The target is a DUF2147 domain-containing protein from Bacteroidota.

Target sequence: MTGMFTLVSLLTFAQKATDDLSGKWKTEEGQIILISKTGDVFNGVSENEKGTVLKDVKFTGGKWKGIIQKPNGNAKADCEIVLDGKNLRIVAKKSFFTKKMVWTKS

Starting minibinder sequence: DLEKKFIARKFSKNAERKERIDKETMRKKVKINKEKDEKERKKLKKKLDKSVKKDKKKLRKIVNDKLNDLPASVALKYRKELMDPVNN

Here is the predicted structure of the unmutated complex.
Amino acid sequence: MTGMFTLVSLLTFAQKATDDLSGKWKTEEGQIILISKTGDVFNGVSENEKGTVLKDVKFTGGKWKGIIQKPNGNAKADCEIVLDGKNLRIVAKKSFFTKKMVWTKS
Amino acid sequence: DLEKKFIARKFSKNAERKERIDKETMRKKVKINKEKDEKERKKLKKKLDKSVKKDKKKLRKIVNDKLNDLPASVALKYRKELMDPVNN
């Protein structure tokens, strides 16, 4: 069971340039992020805090990469994003620190 | 490198505390935003801001003190990277 499920999970996590990250996403804290596409780039804004949270998210080297930040523009970090069905799995890295979060389609 | 790995481990609990503060703060902001009375909403947000500043000040002091306990050359090398999260 675990081995087969793991293999299926790997196939499910394959990312494509045609993935659509757009829509309303709910963070673990209950914040609503609206992701929209302009050209090949996705950006996300917080409806609650009225500011940019995801910036310049592009498909690069088989992965979605961009900048994650606080709505006020502070605390910027590089991020990688994986679309997994109704889940958006985000890994943020800056210096020594890594933060993982999961947003759910709303 | 081994030095970065040692520093990351030494400050890991402080990073966890900062993450908890940020998460709790955002949960409270979401809850406050549901308050219909604008005057009450502003009051709660101001109280939250004060509480968060206090928590971050305490954490900032802890991180600074731990940096000062390191050899001066090591502290100088990592001070910005370790202080930036707790300053923001």

All structures and binding effects described here are computed predictions, not experimental measurements.

The first mutant changes binder lysine 4 to histidine and asparagine 88 to serine. Predicted affinity decreases sharply. In helix 1, His4 rests against target Phe96 as the lysine does, but the loop residue Ser88 loses the backbone hydrogen bond that Asn88 makes to target Lys70. Elsewhere, binder Glu19 parts from target Lys99, and binder Lys29 loses its salt bridge to target Glu49. The disturbance seems to spread beyond the substituted sites, and the starting design is kept.

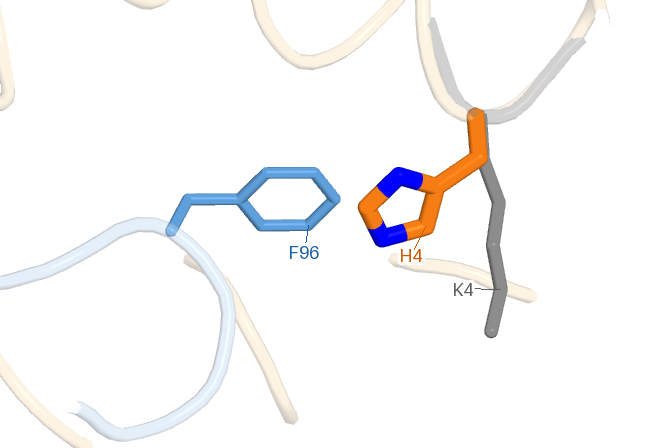
Lysine 4 to histidine beside target Phe96, with the old binder overlaid on the new pose, the old side chain gray, the new one orange and the target blue. Only one of the repeated predictions is pictured each time, with dashes for its possible hydrogen bonds; the text follows the consensus of the predictions, so the two can differ.

Changing binder alanine 8 to isoleucine and glutamate 81 to asparagine is predicted to impair binding severely. Ala8 in helix 1 and Glu81 in helix 3 both lie against target Phe96, and Glu81 also meets target Ser95. A branched isoleucine might crowd the ring, but the mutant cannot be placed reliably on the target, so its contacts offer no explanation. Neither substitution is retained.

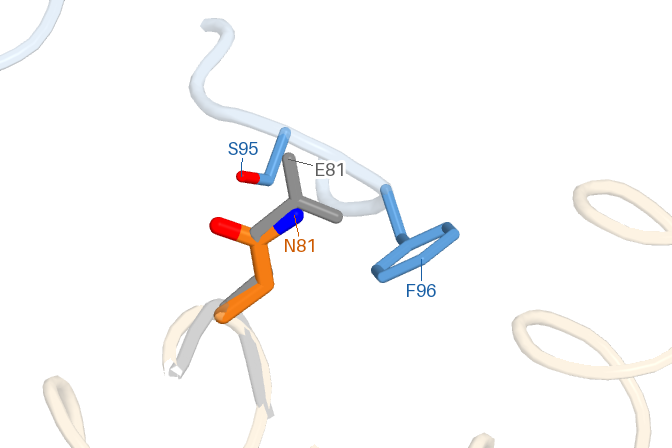
Glutamate 81 to asparagine near target Ser95 and Phe96, with the mutant superimposed on the earlier pose.

Next, binder methionine 26 and leucine 82 both change to phenylalanine, giving a large predicted loss. The flexible Met26 fits against target Glu29, Gln31 and Glu49, while Leu82 sits against target Phe96. Rigid aromatic rings may be too bulky for one or both sites, although no dependable model of the complex emerges to test this. The starting design stays.

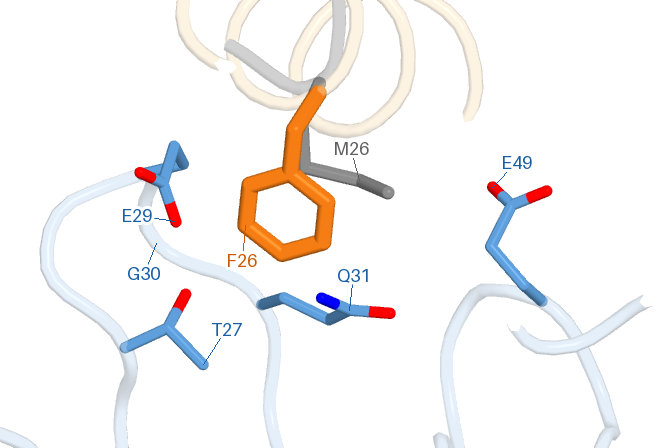
Methionine 26 to phenylalanine, overlaid on the earlier pose among target Glu29, Gly30, Gln31 and Glu49.

With binder asparagine 33 changed to leucine and glutamate 81 to glycine, the predicted effect is strongly negative. Asn33 only grazes target Asn48 and Glu49, a polar patch that offers leucine little. Glycine removes the side chain lying against target Ser95 and Phe96 and tends to destabilize helices. Either could matter, but the mutant's binding position is uncertain, and it is set aside.

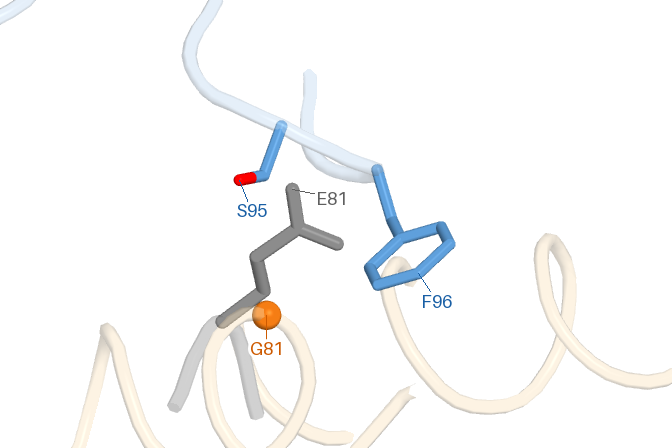
Glutamate 81 to glycine beside target Ser95 and Phe96, shown in the earlier design's pose.

Substituting binder glutamate 81 to leucine and asparagine 88 to threonine is expected to hurt binding. Leu81 keeps the contact with target Phe96 but not with the polar Ser95, and Thr88 loses the backbone hydrogen bond to target Lys70. The salt bridge from binder Lys29 to target Glu49 also goes, as does the contact of binder Pro85 with target Phe97. Serine and threonine both leave position 88 without a lasting partner, which suggests that asparagine suits it better. The starting design remains the best design so far.

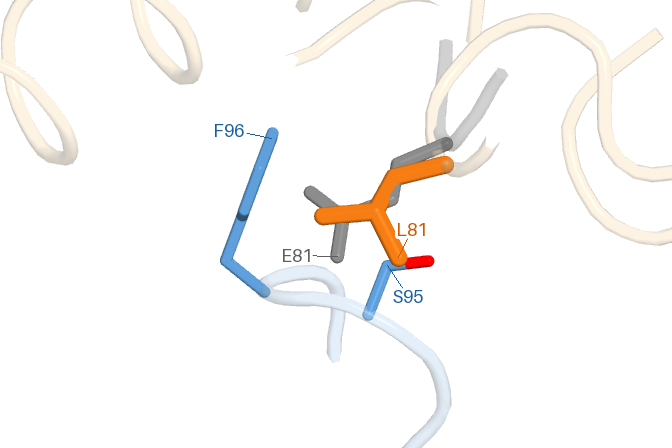
Glutamate 81 to leucine next to target Ser95 and Phe96.

When binder lysine 29 changes to arginine and leucine 82 to valine, predicted affinity increases. Arg29 preserves the salt bridge to target Glu49 and also lies closely against it, as its broad guanidinium group allows. The smaller Val82 only brushes target Phe96, but binder Asp84 gains a salt bridge to target Lys94, and binder Asn88 now meets target Ala75. Helix 3 may settle differently with less bulk at 82, though the two effects cannot be separated. Both substitutions are carried forward.

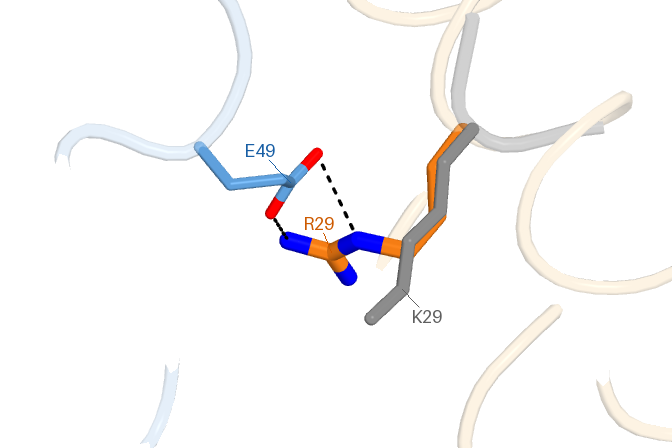
Lysine 29 to arginine beside target Glu49.

On this background, changing methionine 26 to arginine and aspartate 84 to glutamate brings a large predicted loss. Glu84 maintains the salt bridge to target Lys94. Arg26 forms one with target Glu29, but it leaves target Glu49 and comes near the positive target Lys99, while binder Lys23 loses contact with target Glu29. Repulsion and a displaced neighbor may outweigh the new charge pair. The mutant is discarded.

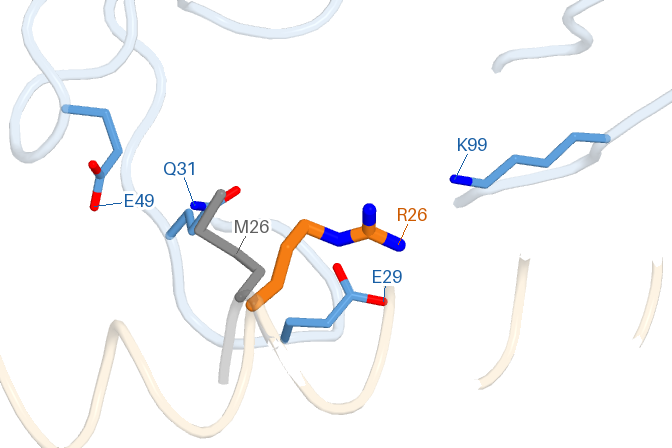
Methionine 26 to arginine among target Glu29, Gln31, Glu49 and Lys99.

Another mutant combines binder glutamate 19 to glutamine, arginine 29 to asparagine and aspartate 84 to glutamate. It is predicted to impair binding greatly. Gln19 hydrogen-bonds to the backbone of target Thr98 and still touches target Lys99, but lacks the charge for the former salt bridge. The short, neutral Asn29 hardly reaches target Glu49, which also loses contact with binder Met26. Since Glu84 again holds on to target Lys94, the lost charge pairs are the likelier cause. None of these changes is kept.

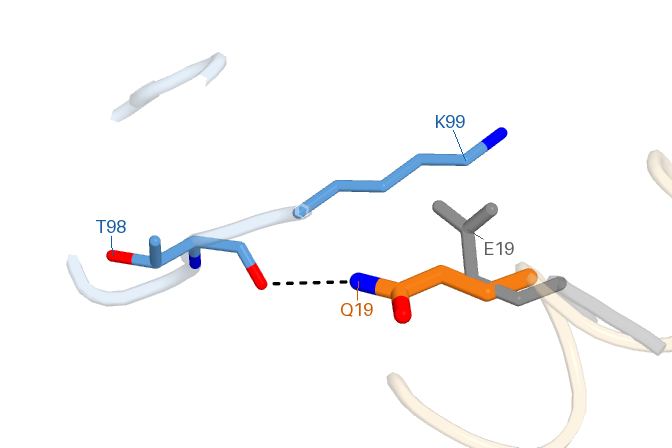
Glutamate 19 to glutamine near target Thr98 and Lys99.

Changing binder lysine 18 to arginine, arginine 27 to tyrosine and valine 30 to serine has a strongly negative predicted effect. Lys18 lies near the like-charged target Lys70, and arginine keeps that charge. Arg27 rests on target Glu29 and Val30 on target Gly30, so their replacement removes a positive group beside an acid and a nonpolar contact with a strand. The mutant has no trustworthy bound structure, leaving the cause unresolved, and the best design so far stands.

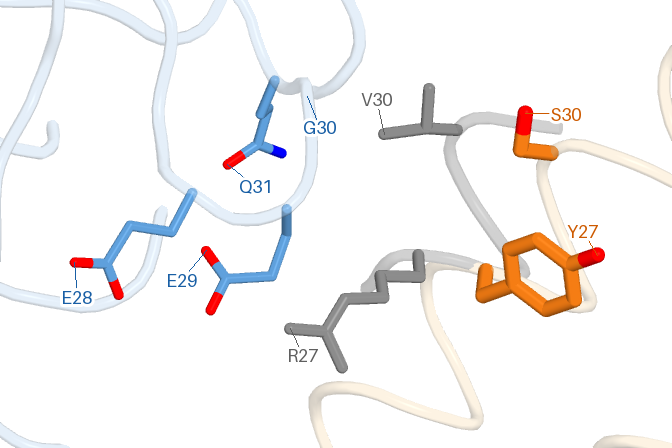
Valine 30 to serine and arginine 27 to tyrosine, with target Glu28, Glu29, Gly30 and Gln31.

Binder asparagine 14 to phenylalanine, glutamate 81 to aspartate and proline 85 to histidine are together predicted to improve binding. Asn14 has no stable partner, whereas Phe14 lies against target Phe97, a ring that His85 touches as the proline does. Asp81 gives up target Phe96 but hydrogen-bonds to target Ser95. Binder Phe11 and Val82 also gain contacts with target Phe96 and Phe97, respectively. Fuller burial of these rings plausibly compensates for what is lost: the salt bridges of binder Glu19 and Arg29, and the contact of binder Met26 with target Glu49. This mutant becomes the best design so far.

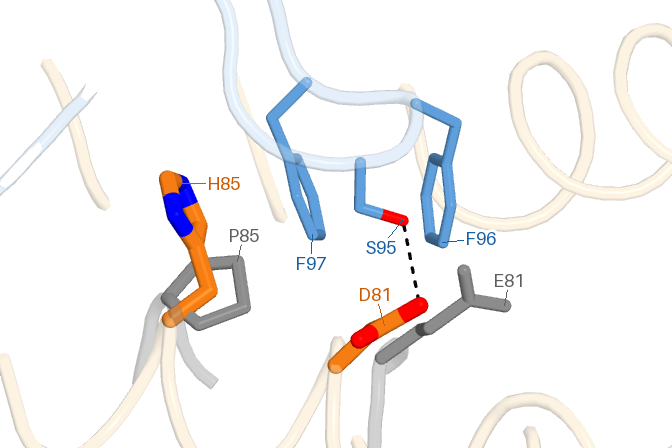
Glutamate 81 to aspartate and proline 85 to histidine beside target Ser95, Phe96 and Phe97.

With binder arginine 29 changed to glutamine, aspartate 81 to glutamate and histidine 85 to phenylalanine, predicted affinity decreases steeply. Glu81 keeps the hydrogen bond to target Ser95 and adds contact with target Phe96, while Phe85 still meets target Phe97. The only evident loss is that neutral Gln29 scarcely reaches target Glu49, so the contacts do not fully explain the size of the drop. The substitutions are not adopted.

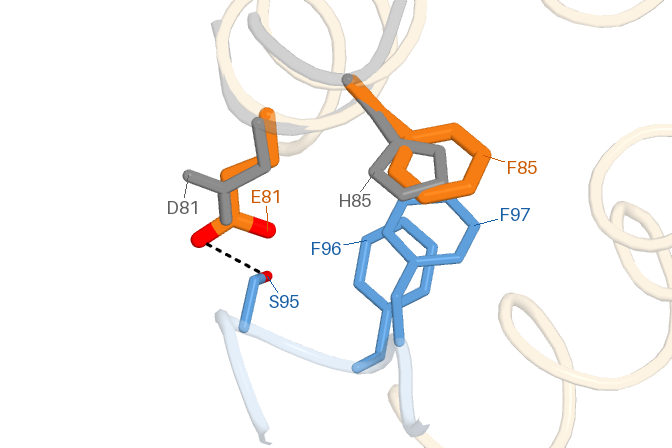
Aspartate 81 to glutamate and histidine 85 to phenylalanine near target Ser95, Phe96 and Phe97.

The combination of binder isoleucine 7 to asparagine, aspartate 22 to threonine and lysine 23 to histidine is expected to hurt considerably. Asn7 puts a polar amide against target Phe96, and binder Ala8 slips off that ring. Thr22 loses the salt bridge to target Lys70, and His23 trades the one to target Glu28 for a hydrogen bond to target Glu29. Binder Glu19 and Arg29 recover their salt bridges, but apparently this is not enough. The best design so far is unchanged.

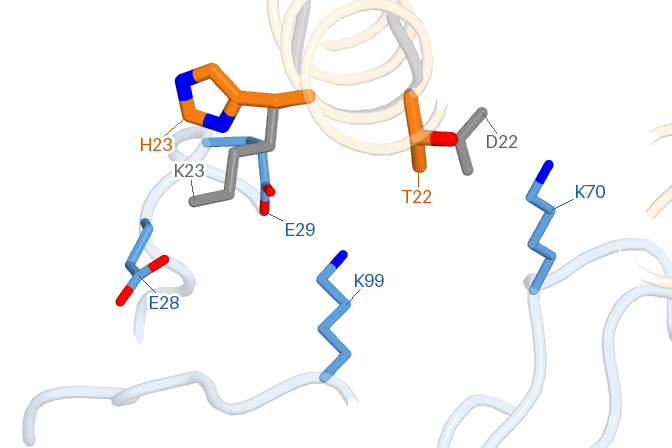
Lysine 23 to histidine and aspartate 22 to threonine, with target Glu28, Glu29, Lys70 and Lys99.

Changing binder isoleucine 7 to methionine and glutamate 19 to aspartate yields a predicted gain. Met7 keeps a nonpolar contact with target Phe96, and Asp19 forms a salt bridge with target Lys99 where the glutamate only rests against it. Binder Arg29 regains its salt bridge to target Glu49, although binder Ala8 and Val82 draw away from target Phe96 and Phe97, respectively. The shorter acid may position its charge better, but Met7 could contribute too. Both substitutions are retained.

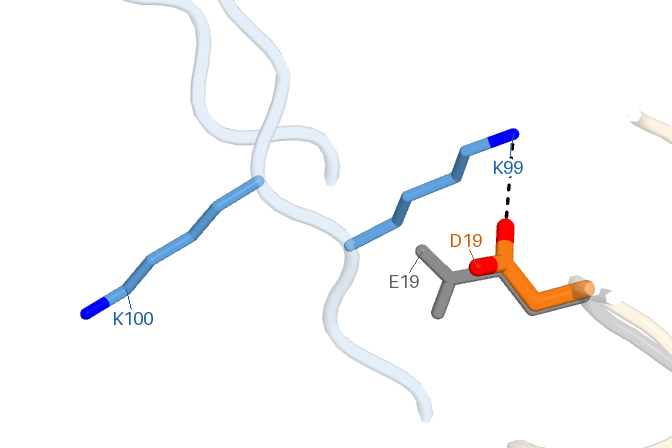
Glutamate 19 to aspartate beside target Lys99 and Lys100.

For binder methionine 26 to arginine paired with arginine 29 to tyrosine, the predicted effect is strongly negative. Arg26 hydrogen-bonds to target Gln31 and takes over the salt bridge to target Glu49, but lacks methionine's contact with target Pro71. Tyr29 only skims Glu49, which also loses its hydrogen bond from binder Asn33. Moving the positive charge along the helix seems a poor replacement for the existing arrangement, so Met26 and Arg29 stay.

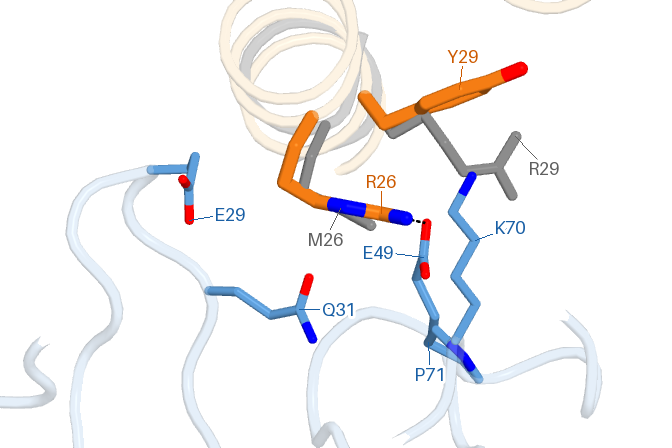
Methionine 26 to arginine and arginine 29 to tyrosine among target Glu29, Gln31, Glu49 and Pro71.

A mutant with binder alanine 8 to leucine, valine 30 to asparagine and asparagine 33 to histidine shows a large predicted loss. Leu8, like alanine, makes only glancing contact with target Phe96. Asn30 exchanges valine's fit against target Gly30 and Gln31 for a hydrogen bond to the backbone of target Glu29. His33 still bonds to target Asn48 but no longer to target Glu49. The new polar contacts may not repay the cost of shedding water and losing the old ones. The mutant is dropped.

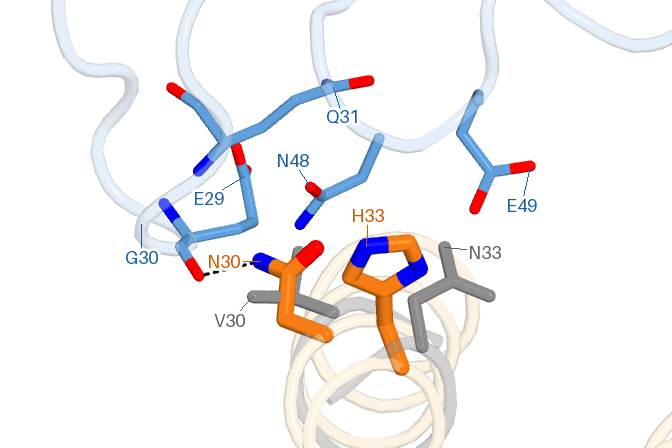
Valine 30 to asparagine and asparagine 33 to histidine near target Glu29, Gly30, Gln31, Asn48 and Glu49.

Changing binder arginine 27 to aspartate and aspartate 81 to glutamate is predicted to impair binding severely. Asp27 loses arginine's contact with target Glu29, plausibly because the two acids repel. Glu81 keeps the bond to target Ser95 and reaches target Phe96, and binder Val82 regains target Phe97. However, binder Lys4 leaves target Phe96, and binder Asp19 and Asp22 lose their salt bridges to target Lys99 and Lys70. Neither substitution is kept.

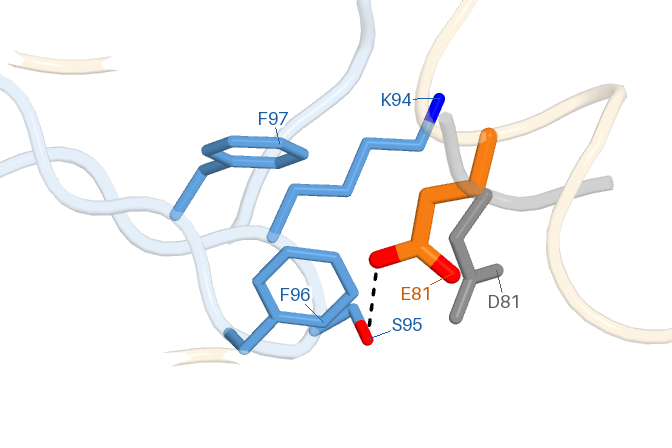
Aspartate 81 to glutamate beside target Lys94, Ser95, Phe96 and Phe97.

The best design overall carries Met7, Phe14, Asp19, Arg29, Asp81, Val82 and His85. Its interface is modelled with confidence, and its predicted gain over the starting design is large.

Final sequence: DLEKKFMARKFSKFAERKDRIDKETMRKRVKINKEKDEKERKKLKKKLDKSVKKDKKKLRKIVNDKLNDLPASVALKYRKDVMDHVNN

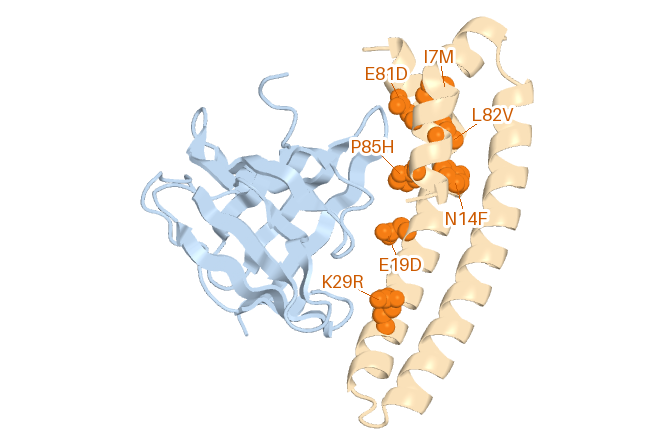
The final complex, with the target pale blue, the binder pale orange and the side chains that differ from the start as orange spheres.

The predictions favor a binder that surrounds the target's aromatic pair with largely nonpolar surfaces. Binder Lys4, Met7, Phe11, Tyr78 and Val82 cover target Phe96, while binder Phe14, Ala15 and His85 cover target Phe97. Alongside them, a short acid at binder position 81 hydrogen-bonds to target Ser95.

They also favor complementary charges along helix 1: aspartates at 19 and 22 for target Lys99 and Lys70, and long basic side chains at 23, 27 and 29 for target Glu28, Glu29 and Glu49. A flexible methionine at binder position 26, a compact valine at 30 and hydrogen-bonding asparagines at 33 and 88 complete the interface.

Because every mutant combines substitutions, these individual preferences are inferences. With that limit, the predictions argue against arginine or phenylalanine at binder position 26, an acid at 27, neutral replacements for the salt-bridging residues, polar side chains at 7 or 30, and lengthening or neutralizing the aspartate at 81.